# Shaping a Small Helical Binder for Cmr5

Let's begin with a tyrosine. It sits on a helix of our target, Cmr5, a bacterial protein of the CRISPR type III-B/RAMP module, and it offers a partner both an aromatic ring to lean on and a hydroxyl for hydrogen bonding. Facing it is an 87-residue minibinder.

Here is the target: MISQDCQRAQRAYARVTARIGGESTDKYKSFALGFPALVHSCGLAQAIAYAQAKALPEYRKDLAYVVTKEMDIETLAQKARTAELPEYRRLTRDVISAASWIKRYVEAFFEKPEEGTDE

Here is the starting binder: FDFEDFENFGDFFEFFRKGSPEAIKLFLDLVDKVEEKMGFEDFMKLIENFEEFDEEDNFEKFLQKLVDNGFEDLVEEMFEEFEKLIQ

In silico complex, binder last:
């Protein structure tokens, strides 16, 4: 029995590795690096709305998939806006977990900086 | 900026957290203006390292980072718009 967090790690690994060498990986990585912190700082509903406005379609699809296999970003946004506090907090943790695994894998696999360059 | 002097900060945080259309508009308006000045990647780097678990403290820290980076006027505008919404 694999924990939900481990399952999210596996889904994030699959999605991120499938994108290695793809188009727009710089922008995907930049968004992925900051998104867990955006959820932490601004709240779930605000962060999801920001992702809908600013994230690449690929990132939005991956985030929703990693949270649960069957959720799309629009459903996630609707849940964030309508959830009572206990569900809202649970969903917030689930999204942060999913986003954090995506962040870890883009750090590991996307465009490696040339020896500490701050590109 | 002194968030202690904004007596409705707790009410503002709860309004903001619930993600009503009005709260989302205030947030996106703020962030759009910040990004216009600093750029998308610099904005994402600014917020990259929040790992605290307290939502209200994190929100205050986020706004303080904006103030520290020269966006105090924008943060004040957001609070002013919030005050109009509750009038």
């Amino acid at each position: 029995m694999i924990s939900q967090d481990c399952q999210r790690a596996q889904r994030a690994y699959a999605r991120v590795t499938a994108r290695i060498g793809g188009e727009s990986t710089d922008k995907y990585k930049s968004f992925a690096l900051g998104f867990p912190a955006l959820v932490h700082s601004c709240g779930l509903a605000q962060a999801i709305a920001y992702a809908q406005a600013k994230a690449l379609p690929e990132y939005r699809k991956d985030l929703a998939y990693v949270v649960t296999k069957e959720m799309d970003i629009e459903t996630l946004a609707q849940k964030a806006r309508t959830a009572e506090l206990p569900e809202y907090r649970r969903l917030t943790r689930d999204v942060i977990s999913a986003a954090s695994w995506i962040k870890r894998y883009v750090e590991a696999f996307f465009e490696k900086p040339e020896e500490g360059t701050d590109e | 900026f002194d968030f202690e002097d904004f007596e409705n900060f707790g009410d503002f945080f709860e309004f903001f957290r619930k993600g009503s259309p009005e709260a989302i508009k205030l947030f996106l308006d703020l962030v759009d203006k910040v990004e216009e000045k600093m750029g998308f990647e610099d904005f994402m780097k600014l917020i990259e390292n929040f790992e605290e678990f307290d939502e209200e403290d994190n929100f205050e820290k986020f706004l303080q980072k904006l103030v520290d980076n020269g966006f105090e006027d924008l943060v004040e505008e957001m609070f002013e718009e919030f005050e109009k919404l509750i009038q």

Every structure and binding outcome that follows is a computer prediction, and none comes from a laboratory measurement.

At the start, the binder's second and third helices gather around that tyrosine, target Tyr50, while its first helix meets target Gln46 and its fourth meets target Ser41. I always label the target's residues as such, so all others, including every edited one, are the binder's. Each mutant is built from and compared with the best design so far, which we call the reference.

## 1. Positions 27 and 62

In the mutant with lysine in place of Phe27 and glutamine in place of Phe62, predicted recognition of the target is far poorer than in the reference. Both original rings rest on target Cys42, and Phe27 also covers target Gln46 and Tyr50. The mutant cannot be placed reliably on the target, probably because polar groups suit this patch badly, though we cannot separate the two edits. We keep neither.

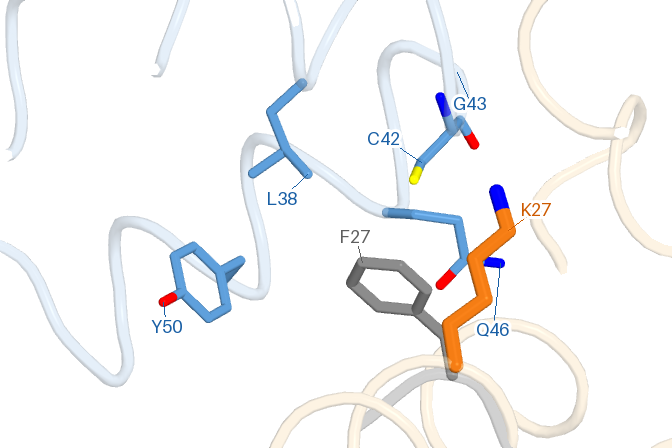
Lysine in place of Phe27, laid onto the reference pose, with the old side chain gray, the new one orange, and target residues including Cys42, Gln46 and Tyr50 blue. The close-ups each come from a single predicted structure, whose polar contacts are dashed; some don't hold up in repeat predictions, and the text doesn't count them.

## 2. Position 58

With alanine in place of Asn58, we expect the target to be bound better than by the reference. Either side chain lies against target Ser41, and a small, helix-friendly methyl group may fit there more easily than an amide. Contacts with target Gln46, Ala49 and Tyr88 are lost elsewhere, so contacts alone don't explain the gain. This mutant becomes the reference.

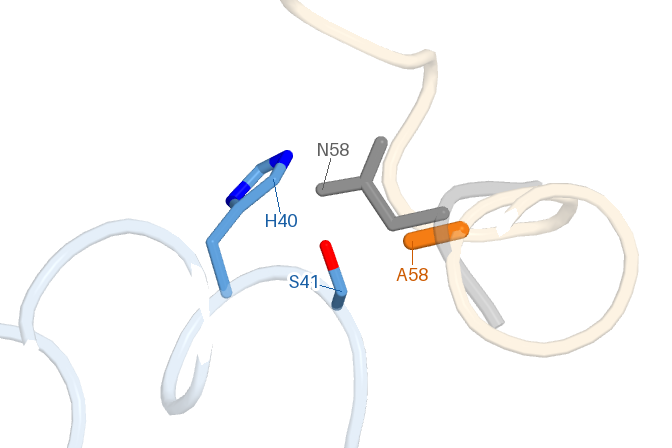
Alanine in place of Asn58, beside target His40 and Ser41.

## 3. Positions 40 and 59

The binder is altered with glutamine in place of Phe40 and leucine in place of Phe59. Its modelled grip on the target tightens. Position 40 trades packing against target Lys27 and Phe31 for a hydrogen bond to the backbone of target Lys54, something a phenyl ring cannot offer. Position 59 gives up its backbone hydrogen bond with target Ser41 and its contact with target Cys42.

Meanwhile, Phe16 settles onto target Cys42 and Gln46, Phe27 reaches target Leu38, and Glu48 no longer sits near the like charge of target Glu107. The pair may help by reseating the binder, and both edits enter the reference.

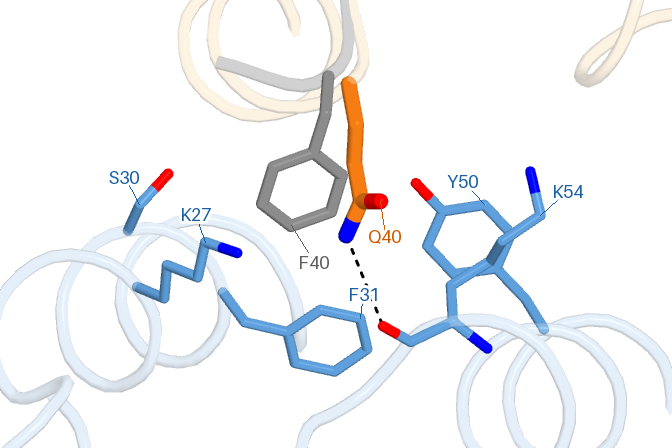
Glutamine in place of Phe40, among target Lys27, Phe31, Tyr50 and Lys54.

## 4. Position 17

When introduced into this binder, alanine in place of Arg17 has essentially no effect on predicted binding. Both residues only graze target Tyr88, which suggests that the long, charged side chain contributes little here. Phe43 gains contact with target Leu38, but the reference stays as it is.

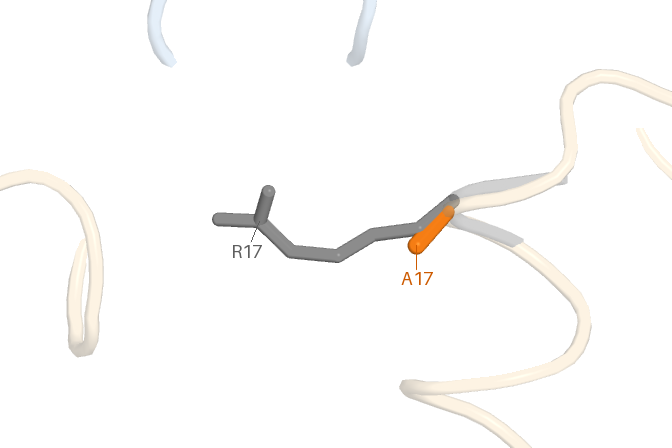
Alanine in place of Arg17, with no target residue near enough to draw.

## 5. Positions 41 and 48

Within the binder, aspartate in place of Glu41 and alanine in place of Glu48 leave computed affinity about the same. Position 41 exchanges packing against target Ser30 for a salt bridge with target Lys27, while position 48 still meets target Leu33. Water competes for surface charges, which may be why the bridge brings no evident reward. Neither edit is carried forward.

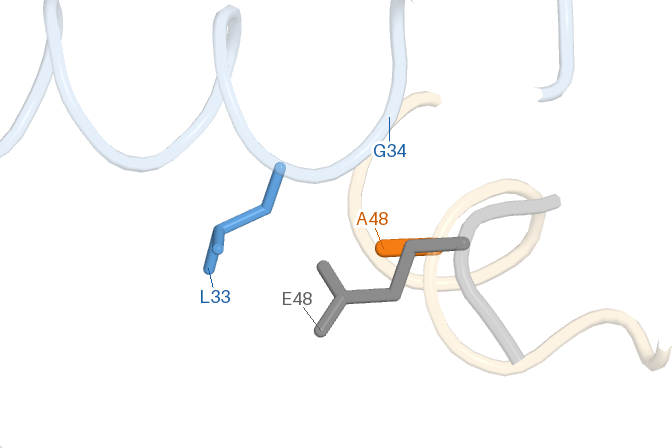
Alanine in place of Glu48, next to target Leu33 and Gly34.

## 6. Positions 44 and 58

In the mutant with tyrosine in place of Met44 and valine in place of Ala58, predicted recognition is far poorer than in the reference. The flexible methionine fits among target Phe31, Gly34, Phe35 and Tyr50. Tyrosine adds a hydrogen bond to target Tyr50 but leaves target Phe35 for target Ser30, and valine extends position 58 to target Cys42.

Elsewhere, Ile24 loses target Ala45 and Gln46, and Phe27 loses target Leu38. Extra bulk at either site may be levering the second helix away. We discard both edits.

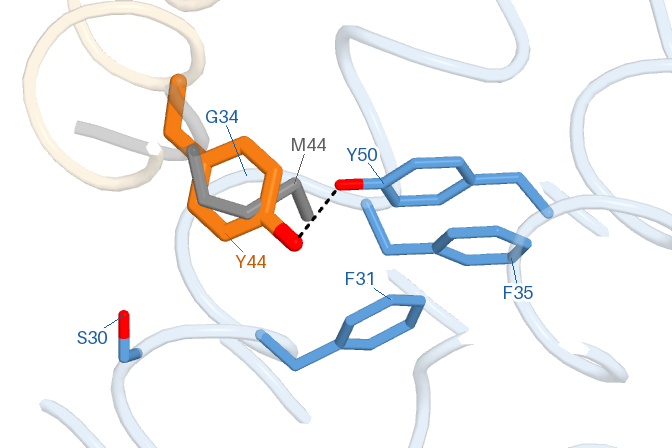
Tyrosine in place of Met44, among target Ser30, Phe31, Gly34, Phe35 and Tyr50.

## 7. Position 24

With threonine in place of Ile24, we expect the target to be bound worse than by the reference. Isoleucine presses against target Ala45 and Gln46, whereas threonine only brushes these and target Ala49. Threonine is similarly branched but shorter and more polar, so this spot seems to need hydrophobic reach. Ile24 stays.

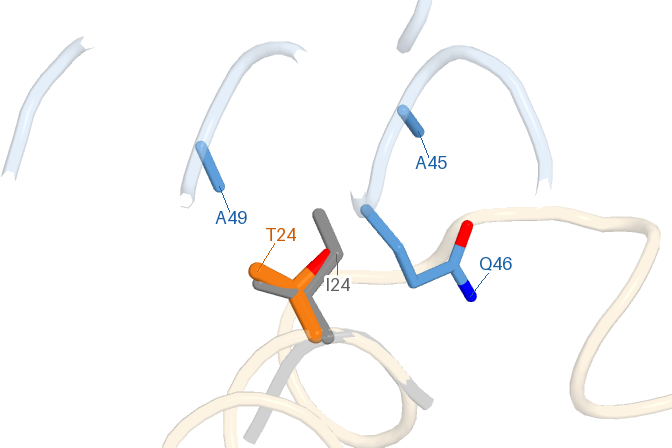
Threonine in place of Ile24, facing target Ala45, Gln46 and Ala49.

## 8. Positions 19 and 48

The binder now takes leucine in place of Gly19 and alanine in place of Glu48. Its modelled grip loosens. Leucine rests on target Tyr88, which glycine hardly reaches, position 48 keeps target Leu33, and Ile47 picks up target Ala37. These contacts don't explain the decline, though the loop at position 19 may need glycine's backbone freedom. We keep neither edit.

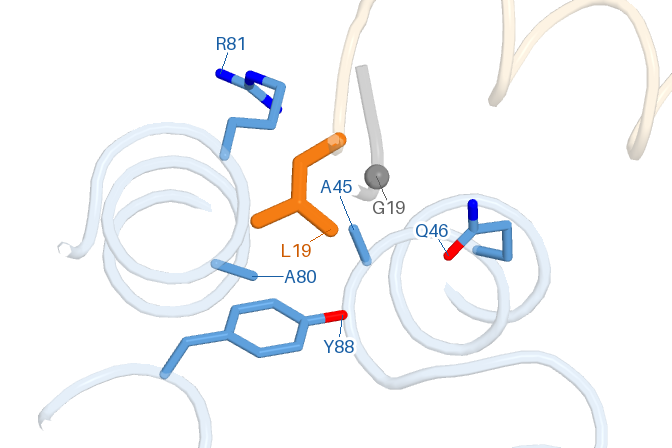
Leucine in place of Gly19, near target Ala45, Gln46, Arg81 and Tyr88.

## 9. Positions 1 and 17

When introduced together, asparagine in place of Phe1 and alanine in place of Arg17 improve predicted binding. Position 1 has no lasting contact with the target in either form, position 17 still skims target Tyr88, and Phe43 gains target Leu38, just as in mutant 4.

Since Ala17 alone makes no real difference on this same reference, the gain appears to require Asn1, by itself or in combination. The contacts don't tell us why. Both edits enter the reference.

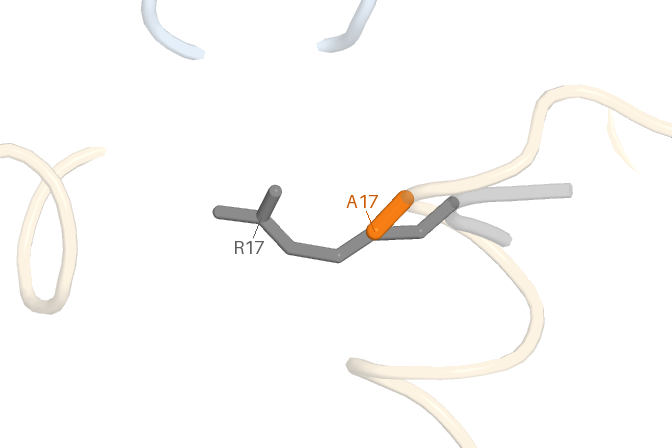
Alanine in place of Arg17, with no target residue within drawing range.

## 10. Position 41

Within the binder, aspartate in place of Glu41 does not appreciably alter computed affinity. Glutamate lies against target Ser30, while the shorter acid hydrogen-bonds to it and forms a salt bridge with target Lys27. As in mutant 5, new polar links may only repay the cost of shedding water. The reference keeps Glu41.

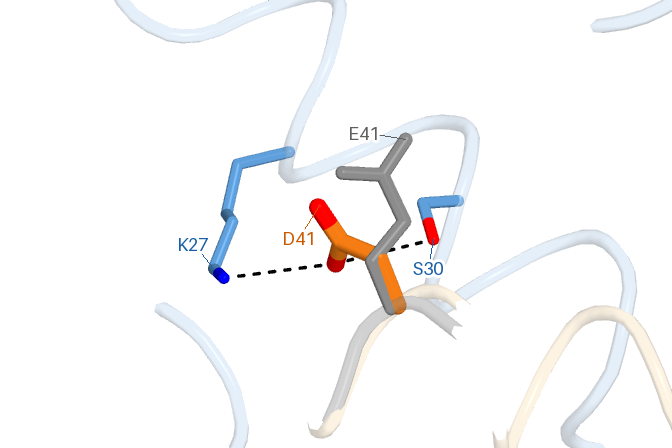
Aspartate in place of Glu41, beside target Lys27 and Ser30.

## 11. Positions 24 and 48

In the mutant with threonine in place of Ile24 and alanine in place of Glu48, predicted recognition is poorer than in the reference. Position 24 again loses its close fit with target Ala45 and Gln46, while position 48 holds on to target Leu33 and Ile47 gains target Ala37. Mutant 7 makes threonine the likely cause. Both edits are dropped.

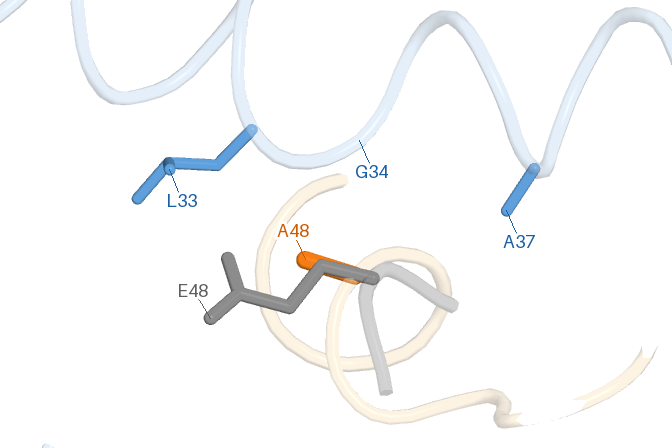
Alanine in place of Glu48, near target Leu33, Gly34 and Ala37.

## 12. Positions 24 and 47

With threonine in place of Ile24 and valine in place of Ile47, we expect the target to be bound worse than by the reference. Valine preserves the contact with target Leu38, but threonine scarcely reaches target Ala45 and Gln46. Although Glu51 gains target Ala37, Gln40 loses its bond to target Lys54 and Ala58 leaves target His40. Threonine could account for the decline, so valine's effect remains open. The reference stands.

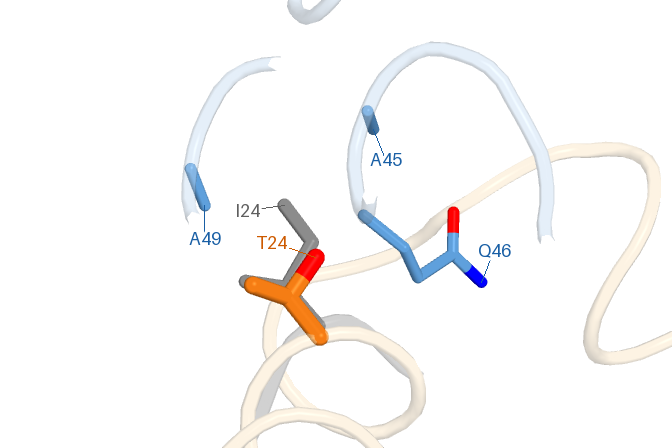
Threonine in place of Ile24, opposite target Ala45, Gln46 and Ala49.

## 13. Positions 45 and 48

The binder is altered with valine in place of Lys45 and arginine in place of Glu48. Its modelled grip stays much as it was. Position 45 has no persistent partner before or after, and position 48 meets target Leu33 with either charge. Asn49 gains a hydrogen bond to target Lys103 and Glu51 reaches target Ala37 and His40, perhaps offset by Met44 losing target Phe35. We adopt neither edit.

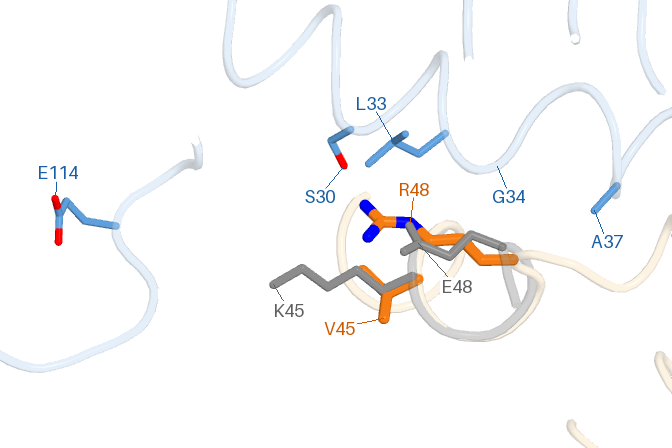
Arginine in place of Glu48 and valine in place of Lys45, with target Ser30, Leu33, Ala37 and Glu114.

## 14. Position 48

When introduced alone, alanine in place of Glu48 has essentially no effect on predicted binding. Like glutamate, it touches target Leu33, although Phe43 slips off target Leu38. The acid seems dispensable, which strengthens our suspicion of Leu19 in mutant 8 and Thr24 in mutant 11. The reference is unchanged.

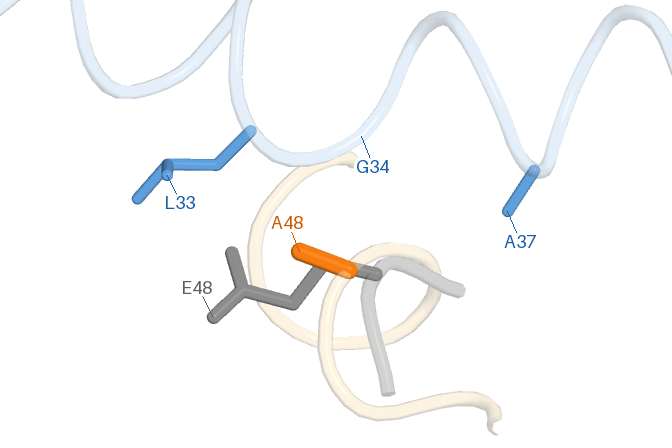
Alanine in place of Glu48, alongside target Leu33, Gly34 and Ala37.

## 15. Positions 18 and 40

Within the binder, glycine in place of Lys18 and phenylalanine in place of Gln40 decrease computed affinity. Each edit removes a hydrogen bond to the target's backbone, at target Ala83 and Lys54 respectively. Glycine merely grazes target Tyr88, and the ring returns to target Lys27 and Phe31.

Despite new contacts at target Ser30 and Gly34, Asp32 loses its salt bridge with target Lys54, Phe43 loses target Leu38, and Met44 loses target Phe35. Either edit could be responsible, and we drop both.

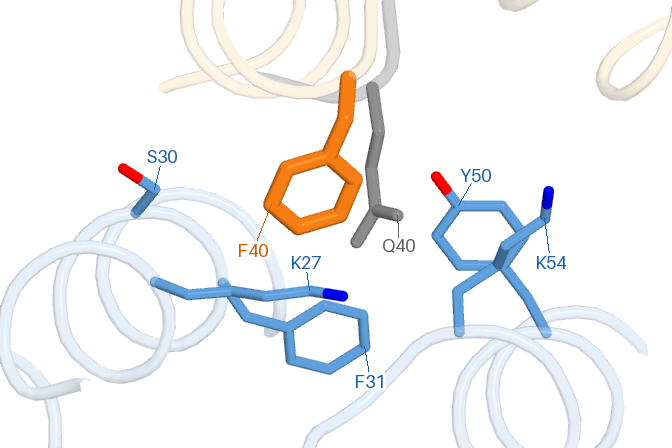
Phenylalanine in place of Gln40, among target Lys27, Phe31, Tyr50 and Lys54.

## 16. Positions 19 and 43

In the mutant with leucine in place of Gly19 and lysine in place of Phe43, predicted recognition is far poorer than in the reference. Gly19 sits at the fringe of the interface, whereas Phe43 lies against target Leu38 and Tyr50. No dependable bound arrangement emerges for the mutant. A charge in that hydrophobic cluster is plausibly costly, but Leu19 is already suspect and may share the blame. Neither is kept.

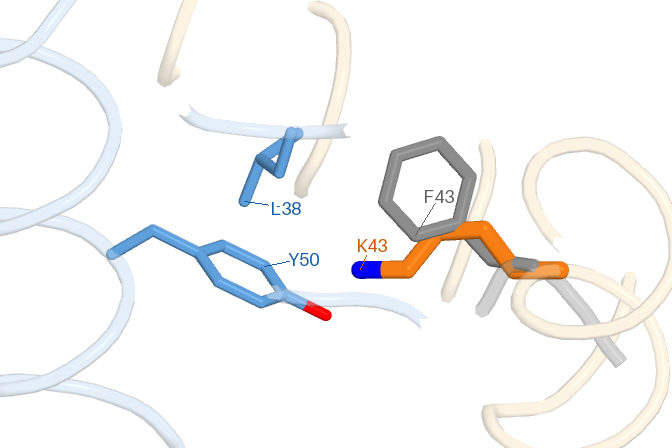
Lysine in place of Phe43, laid onto the reference pose beside target Leu38 and Tyr50.

## 17. Positions 17 and 23

With glycine in place of Ala17 and asparagine in place of Ala23, we expect the target to be bound worse than by the reference. Position 17 goes from a glancing contact to a backbone hydrogen bond with target Tyr88, and position 23 still only brushes target Gln46. However, Glu48 now approaches target Glu107. That repulsion, or the loss of helix-stabilizing alanines, may outweigh the new bond. Both alanines stay.

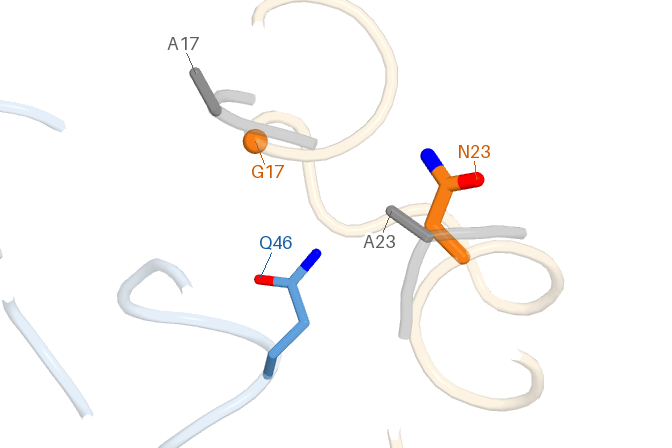
Glycine in place of Ala17 and asparagine in place of Ala23, with target Gln46.

## 18. Positions 23 and 31

The binder takes aspartate in place of Ala23 and tyrosine in place of Val31. Its modelled grip loosens drastically. In the reference, Ala23 lightly touches target Gln46 and Val31 sits against target Tyr50, but the mutant yields no trustworthy complex. The large ring may crowd target Tyr50, or the acid may unsettle the second helix. We discard the pair.

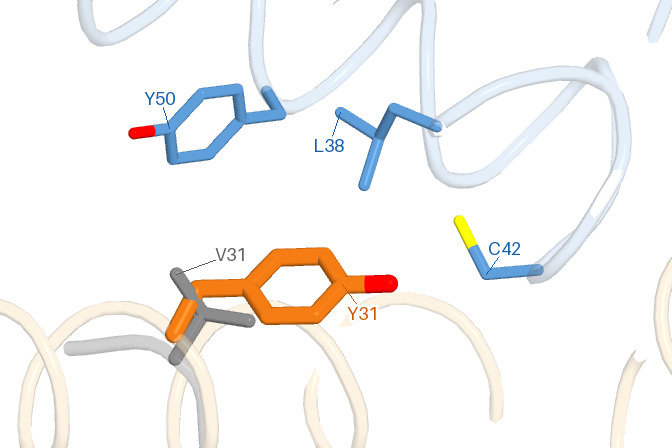
Tyrosine in place of Val31, near target Leu38, Cys42 and Tyr50.

## 19. Positions 40 and 47

When introduced into this binder, phenylalanine in place of Gln40 and valine in place of Ile47 impair predicted binding. Position 40 swaps its bond to the backbone of target Lys54 for packing against target Lys27 and Phe31, and position 47 shifts from target Leu38 to target Gly34.

Some new packing appears elsewhere, but Asp32, Phe43 and Met44 suffer the same losses as in mutant 15. That repetition points toward the shared phenylalanine, although neither mutant isolates it. The reference stands.

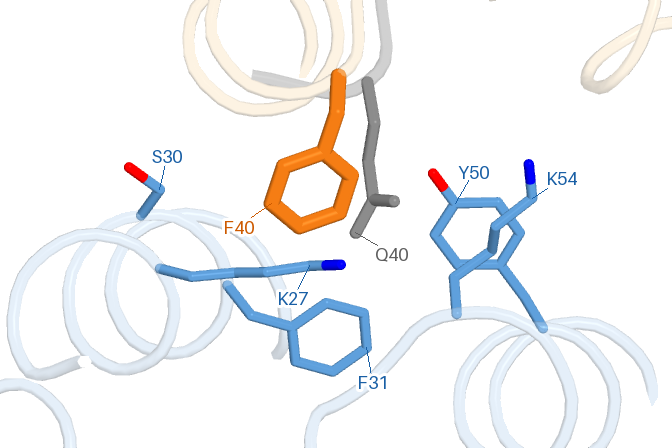
Phenylalanine in place of Gln40, with target Lys27, Ser30, Phe31, Tyr50 and Lys54.

## What Cmr5 wants from a binder

The best design overall is mutant 9, predicted to bind far better than the start, with a confidently modelled interface. Its edits give it Asn1, Ala17, Gln40, Ala58 and Leu59.

Here is its sequence: NDFEDFENFGDFFEFFAKGSPEAIKLFLDLVDKVEEKMGQEDFMKLIENFEEFDEEDALEKFLQKLVDNGFEDLVEEMFEEFEKLIQ

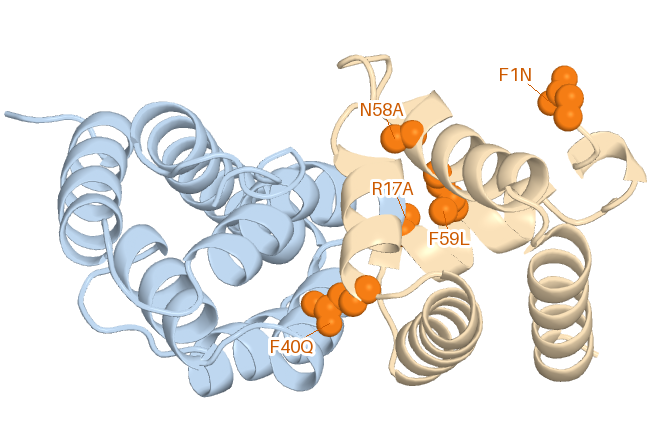
The whole final complex, with the target pale blue, the binder pale orange, and side chains that differ from the start as orange spheres.

The predictions favor a hydrophobic collar around target Tyr50, made of aromatic Phe27 and Phe43, aliphatic Leu28 and Val31, and flexible Met44. That surface continues through Ile47 on target Leu38, and through Phe16 and Phe62 on target Cys42. The cleanest evidence for hydrophobic packing is at position 24, where isoleucine outperforms threonine against target Ala45 and Gln46. Beside target His40 and Ser41, a small alanine is favored at position 58.

Around this core, the favored design holds target Lys54 with the acids Asp32 and Glu35 and the amide of Gln40, while Lys18 bonds to the backbone of target Ala83. Positions 41 and 48 tolerate the replacements tried, and an added salt bridge to target Lys27 earns no predicted benefit.

Finally, the predictions argue against charged or polar residues in the hydrophobic patch, extra bulk at positions 31, 44 and 58, phenylalanine at position 40, and leucine in place of Gly19. Most of these warnings come from paired edits, so treat the individual assignments as inferences, and give a close hydrophobic fit priority over simply adding contacts.